Substitutions in a nanobody directed against ferrous iron transport protein A

The bacterial target, ferrous iron transport protein A, had the sequence: MLKTLSEAEIGKEYRVIELRGGLNFQRRITAMGLYMGAIVKIVRKAPFRGPLLVDINSSVVAVGRNIALKIFVEEV

The starting binder, a 121-residue nanobody, had the sequence: QVQLQESGGGLVQPGGSLRLSCAASGRILSTDILSWFRQAPGKEREFVAVALGSGGSTFYADSVQGRFTVSRDDAKNTVYLQMNSLKPEDTAVYYCAIDRKTSGGYYVAYWGQGTQVTVSS

Folding the sequences together gives this model.
């Protein structure tokens, strides 16, 4: 079942399978390490509408909730 | 346990600047996630900014992007929030928070007591 990164469960690993956005969006997301096929894990969802904190390649990055709605993943 | 104390709040005119400090009672760890939140009267608390671990990236709420800067000073065990171009809408109690990973692998949040910022002409 296809789900967005914002719907991902904390602590589970997911594979990025689709980035739904224009060229500038895709460049920026790929530069963060969220390229097609990347393995990611939500470490924390910052409270009060804060960003998702995502572990990618042993680094933690912040992904805004609006951006996370455009990143599609499947459980590994 | 970590105790957090914010300071630097006060009354400022629109367009002015303030720098908030958040002093930790112990060492800030390089993996700690350091955040600022705020709560205006009658509204829900909201996210403002986060500084990911030492040398890590920062992230800001849309409402403060370009005006606020979060930073950390590991030598002083202190987190800062530089607030420029302040607006009446920024009036709130500002809280700092630390999210720390435990040995059990989950995160525990520690909150400060808050400092009042009032932006009014």
């Amino acid at each position: 079942m296809l789900k967005t990164l914002s719907e991902a469960e904390i602590g589970k690993e997911y594979r990025v399978i689709e980035l739904r956005g224009g060229l500038n969006f895709q460049r920026r997301i790929t530069a963060m390490g969220l390229y097609m096929g990347a393995i990611v894990k939500i470490v924390r969802k910052a409270p009060f509408r804060g960003p998702l904190l995502v572990d990618i390649n042993s680094s933690v990055v912040a992904v805004g909730r609006n951006i996370a709605l455009k990143i599609f993943v499947e459980e590994v | 346990q970590v105790q957090l104390q914010e300071s630097g709040g006060g009354l400022v005119q629109p367009g002015g600047s303030l720098r908030l400090s958040c002093a930790a009672s112990g060492r800030i760890l390089s993996t700690d996630i350091l955040s600022w939140f705020r709560q205006a009267p009658g509204k829900e608390r909201e996210f403002v900014a986060v500084a990911l671990g030492s040398g890590g990236s920062t992230f800001y709420a849309d409402s403060v992007q370009g005006r606020f800067t979060v930073s950390r000073d590991d030598a002083k065990n202190t987190v800062y929030l530089q607030m420029n171009s302040l607006k009446p809408e920024d009036t709130a109690v500002y809280y700092c928070a630390i999210d720390r990973k435990t040995s059990g692998g989950y995160y525990v949040a520690y909150w400060g007591q808050g400092t009042q910022v009032t932006v009014s002409s």

Residues are numbered sequentially along each chain, not by an antibody scheme. The site comprised several target strands and the loop bearing P47 and F48. Binder framework residues F37, R45, F47 and W111 gathered around that loop, and F47 formed a backbone hydrogen bond with target F48. The binder's CDR1 and CDR2 loops lay against a largely nonpolar surface formed by target P51, L53 and V60 to A62, while CDR3 met target V43 and R44.

All structures were modelled, and every effect came from comparing predicted interfaces rather than from measurement. Each variant was made from the best design so far, called the parent sequence.

Against the target, the F59→T, D99→E variant was predicted to perform worse than the parent sequence. In CDR2, F59 had rested against target P51, A62 and G64, and in CDR3, D99 had formed a salt bridge with target R44. The variant could not be placed reliably on the target. Threonine may have been too small to replace the ring, or the longer glutamate may have fitted poorly.

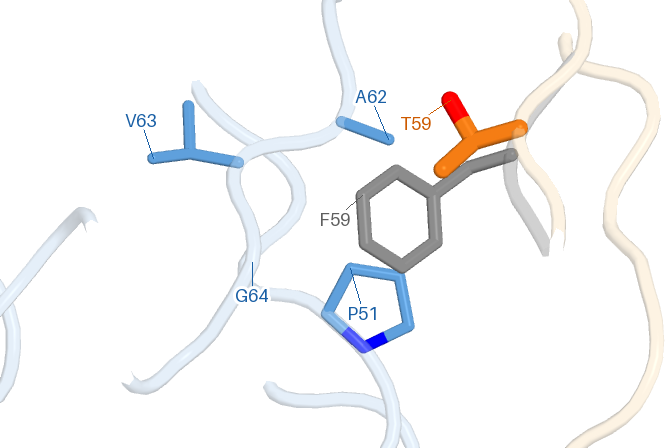
F59→T near target P51, A62 and G64, with the old side chain in gray, the new one in orange and target residues in blue. Here and below, any dashes link polar atoms that lie close in one sampled model; the text counts only contacts that most of the models share.

With D99→W and Y107→R, both in CDR3, predicted binding weakened sharply. No dependable binding mode emerged. Tryptophan removed the charge that had paired with target R44, and arginine replaced a ring that had touched target V43. A positive charge so near R44 may have compounded the loss.

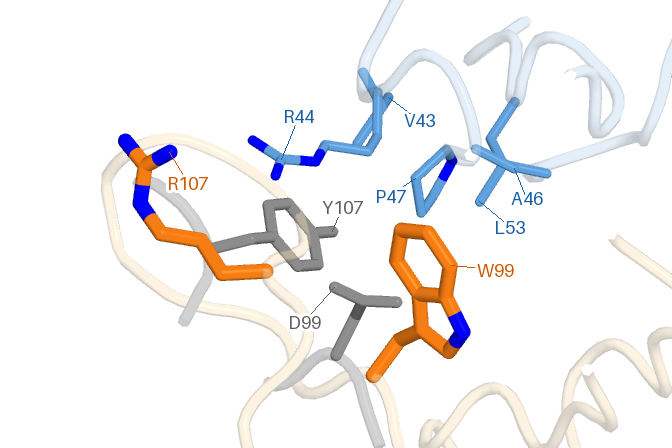
D99→W and Y107→R beside target V43, R44 and L53.

The next variant combined I33→V and F59→K, and its modelled binding was much worse. Its position on the target was uncertain. I33, in CDR1, had contacted target L53, and valine shortened its reach. Lysine brought a flexible, charged chain to the nonpolar patch at target P51 and A62, probably a poor substitute for a ring.

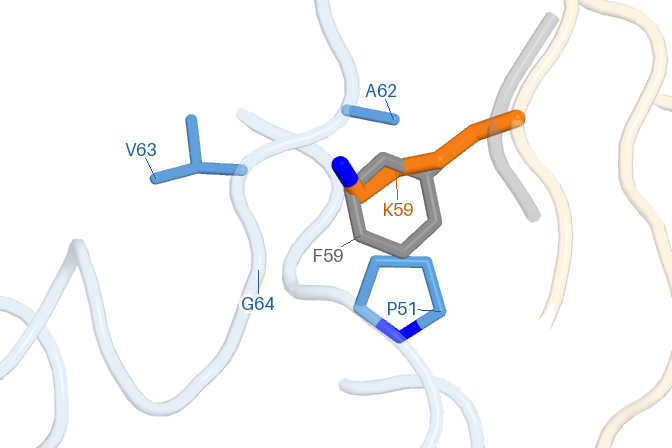
F59→K beside target P51, A62 and G64.

With D99→Y and Y107→W in place, the binder appeared in the model to fall far short of the parent sequence. Again the complex was poorly defined. Position 107 stayed aromatic, but tyrosine at 99 could not form a salt bridge with target R44. The lost charge was a plausible cause, although the bulkier tryptophan may also have interfered near target V43.

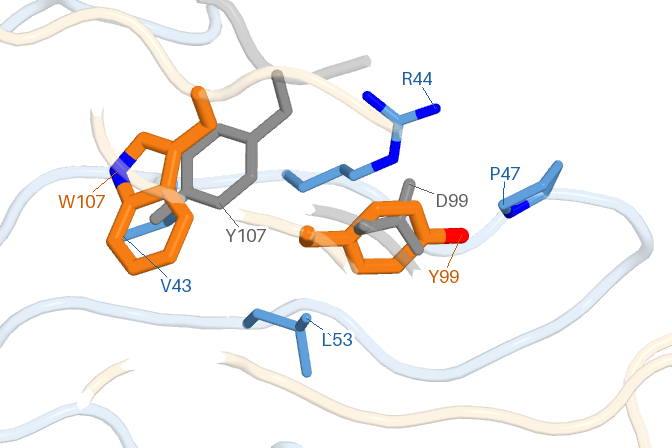
D99→Y and Y107→W beside target V43, R44 and L53.

The L52→A, F59→Y variant, altered only in CDR2, was predicted to outperform the parent sequence. Y59 preserved the ring's contacts with target P51, A62 and G64. L52 had touched target L53, V60, V61 and A62, whereas alanine reached only V60, but binder S57 gained a hydrogen bond to the backbone of target A62. The smaller side chain may have let the loop settle against the strand. Both substitutions were carried forward, their separate contributions unknown.

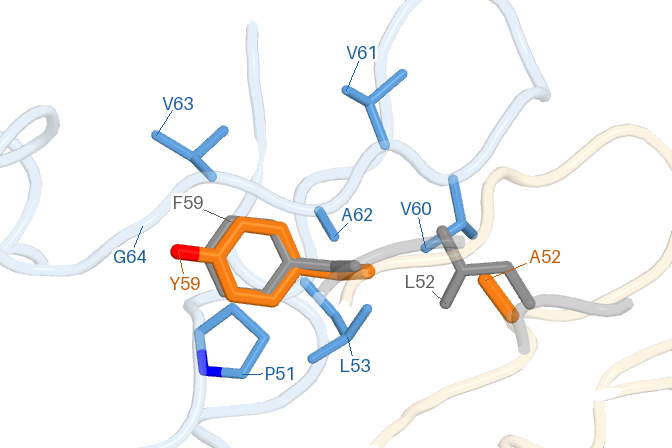
L52→A and F59→Y beside target P51, L53, V60, A62 and G64.

With I33→L and S57→I, computed binding weakened. L33 kept the contact with target L53 and also reached target R44. Isoleucine at 57, however, lacked the hydroxyl that had bonded to target A62 and only grazed target V60 and A62, while binder A52 lost touch with V60. The added contact apparently did not repay these losses in CDR2.

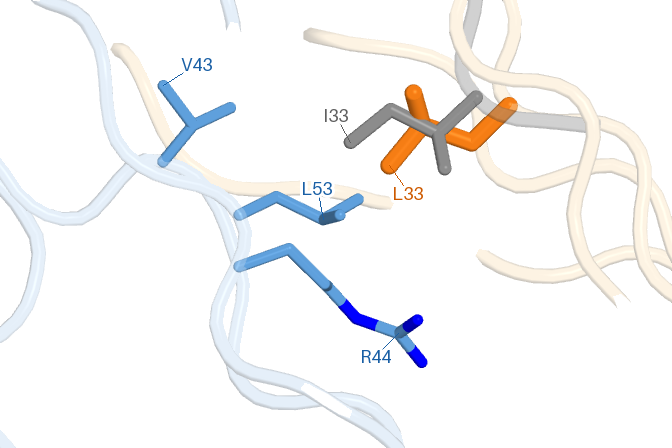
I33→L beside target V43, R44 and L53.

When S57→V was paired with Y59→V, predicted binding worsened markedly. The model found no convincing arrangement of the two proteins. Valine could supply neither the serine's hydrogen bond to target A62 nor the tyrosine's broad face against target P51, A62 and G64, so CDR2 probably lost its hold.

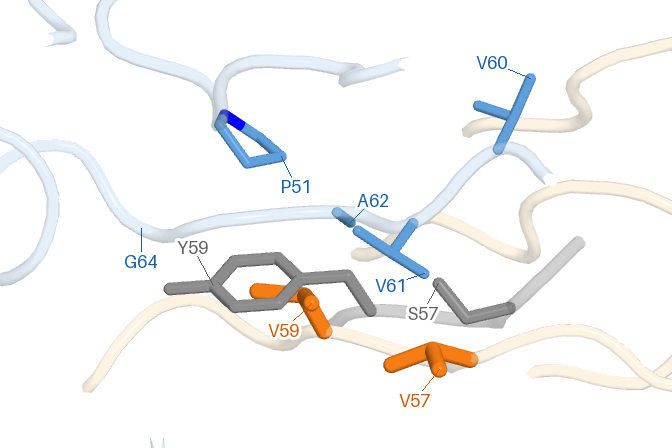
S57→V and Y59→V beside target P51, V60, A62 and G64.

With I33→A and S57→V in place, the binder was expected to underperform the parent sequence by a wide margin. Its placement was again unreliable. Y59 remained, but the hydroxyl at 57 was gone, and alanine removed most of the side chain that had met target L53. Either loss could have been responsible.

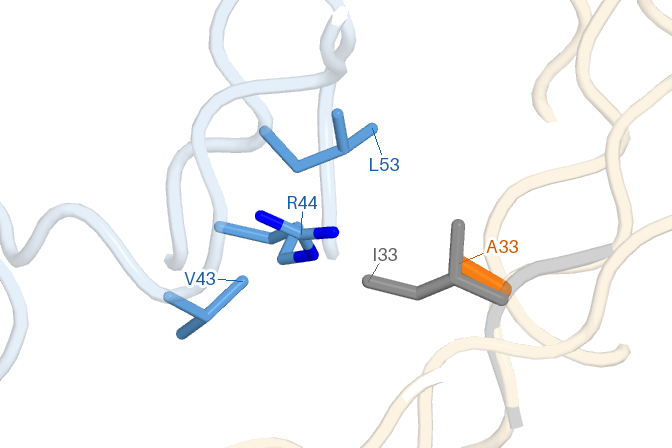
I33→A near target V43, R44 and L53, with the variant superimposed on the earlier design's pose.

Against the target, the A52→P, Y59→V, D99→F variant performed far worse than the parent sequence in the prediction. No trustworthy complex was obtained. The substitutions removed both the ring beside target P51 and the charge facing target R44, and proline constrained the CDR2 backbone near target V60. Their effects could not be separated.

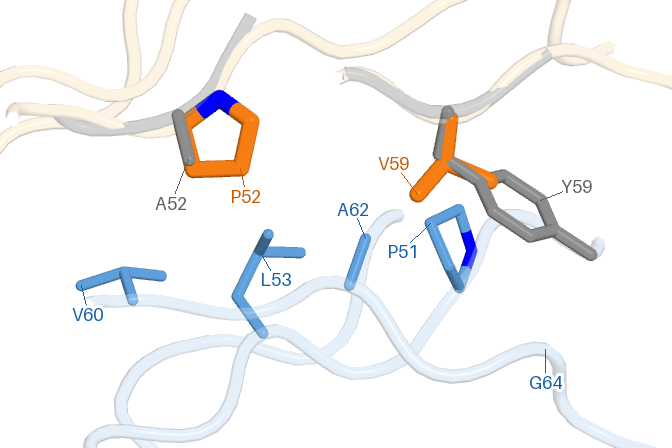
A52→P and Y59→V near target P51, V60 and A62, with the variant superimposed on the earlier design's pose.

With G56→Y and S57→F, modelled binding declined. G56 had just brushed target V60, and tyrosine there found no lasting partner. F57 lay against target V61 but gave up the hydrogen bond to target A62. This edge of the strand seemed better served by a small polar group than by added aromatic bulk.

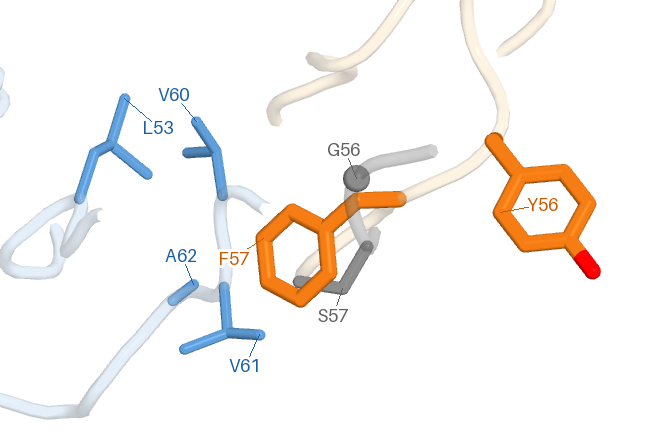
G56→Y and S57→F beside target V60, V61 and A62.

The following variant carried L29→F, G53→S and G105→L, and its predicted binding improved. Positions 29 in CDR1 and 53 in CDR2 made no persistent target contact before or after. In CDR3, leucine at 105 reached target I10, where glycine had contributed no stable contact. Binder Y106 now lay against target V43 and R44 and formed a backbone hydrogen bond with V43, while binder Y107 left V43. The leucine may have anchored a new arrangement of the loop, though it was not tested alone. All three substitutions entered the parent sequence.

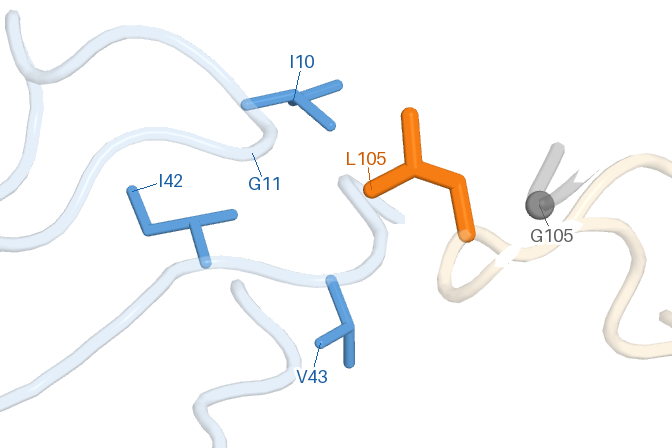
G105→L near target I10, G11 and V43, with the previous binder superimposed on the new pose.

With S57→Q and D99→G in place, the binder was predicted to lag far behind the parent sequence. The model could not settle on a binding mode. Glycine abolished the salt bridge to target R44. Glutamine could still donate a hydrogen bond, but may have been too long to meet the backbone of target A62 as serine had.

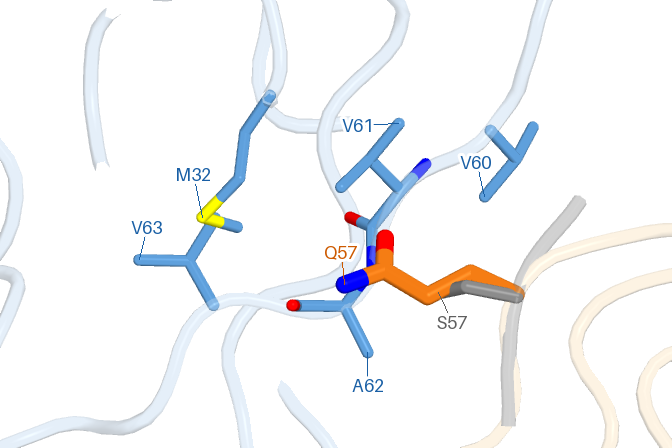
S57→Q near target V60, V61 and A62, with the variant superimposed on the earlier design's pose.

The G55→S, G56→I variant was computed to perform much worse than the parent sequence. Neither CDR2 glycine had been in regular contact with the target. S55 gained a backbone hydrogen bond with target V60, and I56 lightly touched the same residue, but binder A52 lost V60 and binder L105 lost target I10. Glycine permits backbone angles that other residues resist, so the substitutions may have reshaped the loop and disturbed the wider fit.

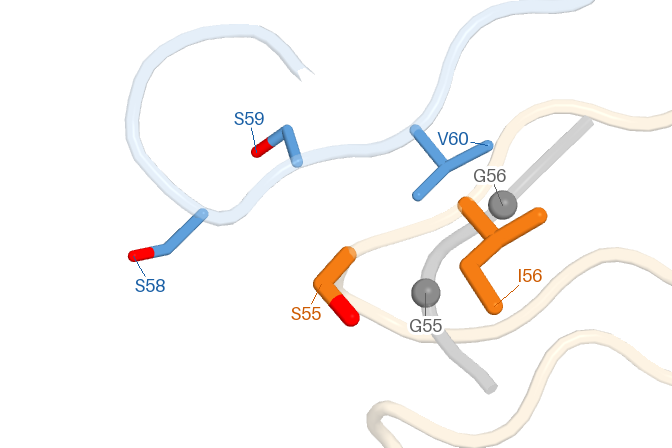
G55→S and G56→I beside target S58, S59 and V60.

With I33→V, S53→N and Y106→F, predicted binding fell steeply. The binder shifted on the target. V33 met target V60 instead of L53, and N53, unlike the serine, touched target S59 and hydrogen-bonded to the V60 backbone. F106 moved to target G11, giving up V43 and R44. Binder V50 reached target L53, binder K101 formed a salt bridge with target D55, and binder L105 traded target I10 for K41. Meanwhile, binder S57 lost its bond to target A62, and binder Y59 left target G64. The new contacts evidently did not replace the old, and the shift could not be traced to one substitution.

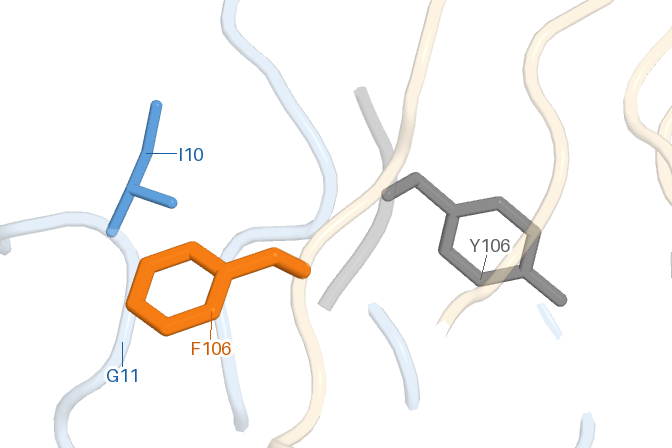
Y106→F near target I10 and G11, with the previous binder superimposed on the new pose.

For S53→R together with D99→E, modelled binding worsened greatly. R53 gained a hydrogen bond to target S59, and E99 retained the salt bridge with target R44, though not the close packing that aspartate had added. These modest changes did not explain so large a decline, but they suggested that keeping the charge pair was no guarantee of a good fit.

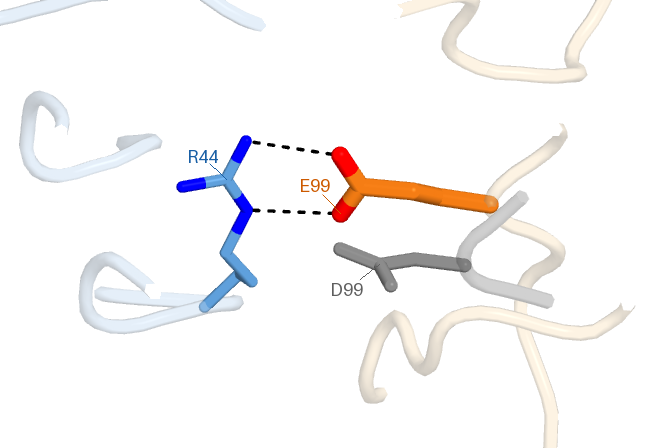
D99→E beside target R44.

With V50→L and S103→G in place, the binder was predicted to outbind the parent sequence. V50, in CDR2, had only skimmed target P51 and A62, whereas the longer leucine nestled against target P51 and L53. Position 103, in CDR3, had no sustained target contact in either form, though nearby binder L105 gained target G11. Better filling of the nonpolar patch was the likeliest explanation, but the glycine may also have eased the fit of CDR3. Both substitutions were kept.

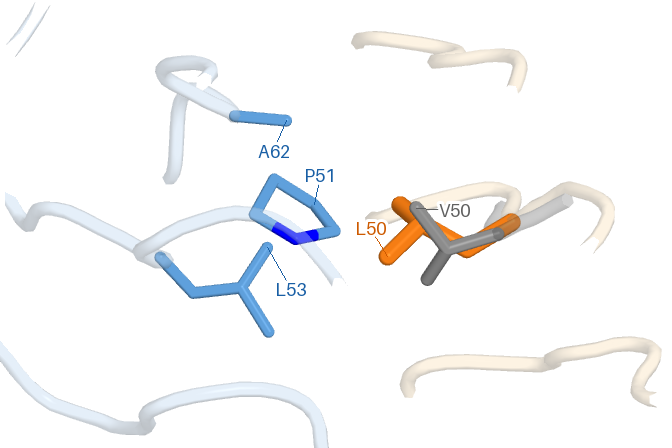
V50→L beside target P51, L53 and A62.

This last variant was the best overall, with a confidently modelled interface and predicted binding far better than at the start. It carried L29→F, V50→L, L52→A, G53→S, F59→Y, S103→G and G105→L, giving the sequence: QVQLQESGGGLVQPGGSLRLSCAASGRIFSTDILSWFRQAPGKEREFVALAASSGGSTYYADSVQGRFTVSRDDAKNTVYLQMNSLKPEDTAVYYCAIDRKTGGLYYVAYWGQGTQVTVSS

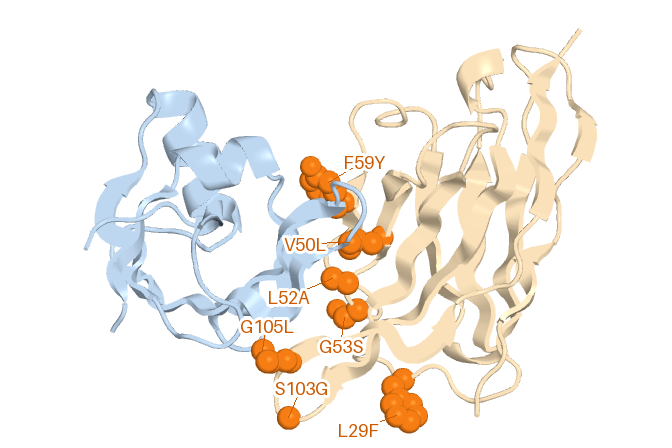
The final complex, with the target in pale blue, the binder in pale orange and side chains that differ from the start as orange spheres.

The predictions favored a binder that held the target's P47 and F48 loop with framework residues F37, R45, F47 and W111, none of which was varied. They favored medium-sized aliphatic side chains, binder I33 and L50, against target L53, and an aromatic ring at binder position 59 over target P51, A62 and G64. A small residue at binder position 52 accompanied the hydrogen bond from binder S57 to the target A62 backbone. In CDR3, the preferred arrangement set D99 against target R44, L105 against target I10, G11 and V43, and Y106 along target V43 and R44.

The predictions disfavored every variant that replaced binder I33, S57 or D99, removed the ring at 59, put a bulky residue in place of G56, or enlarged S53. Because substitutions always came in combination, these preferences were inferences rather than isolated effects. Added contacts tended to accompany better predicted binding only when the salt bridge, the serine hydrogen bond and the surrounding nonpolar fit were preserved.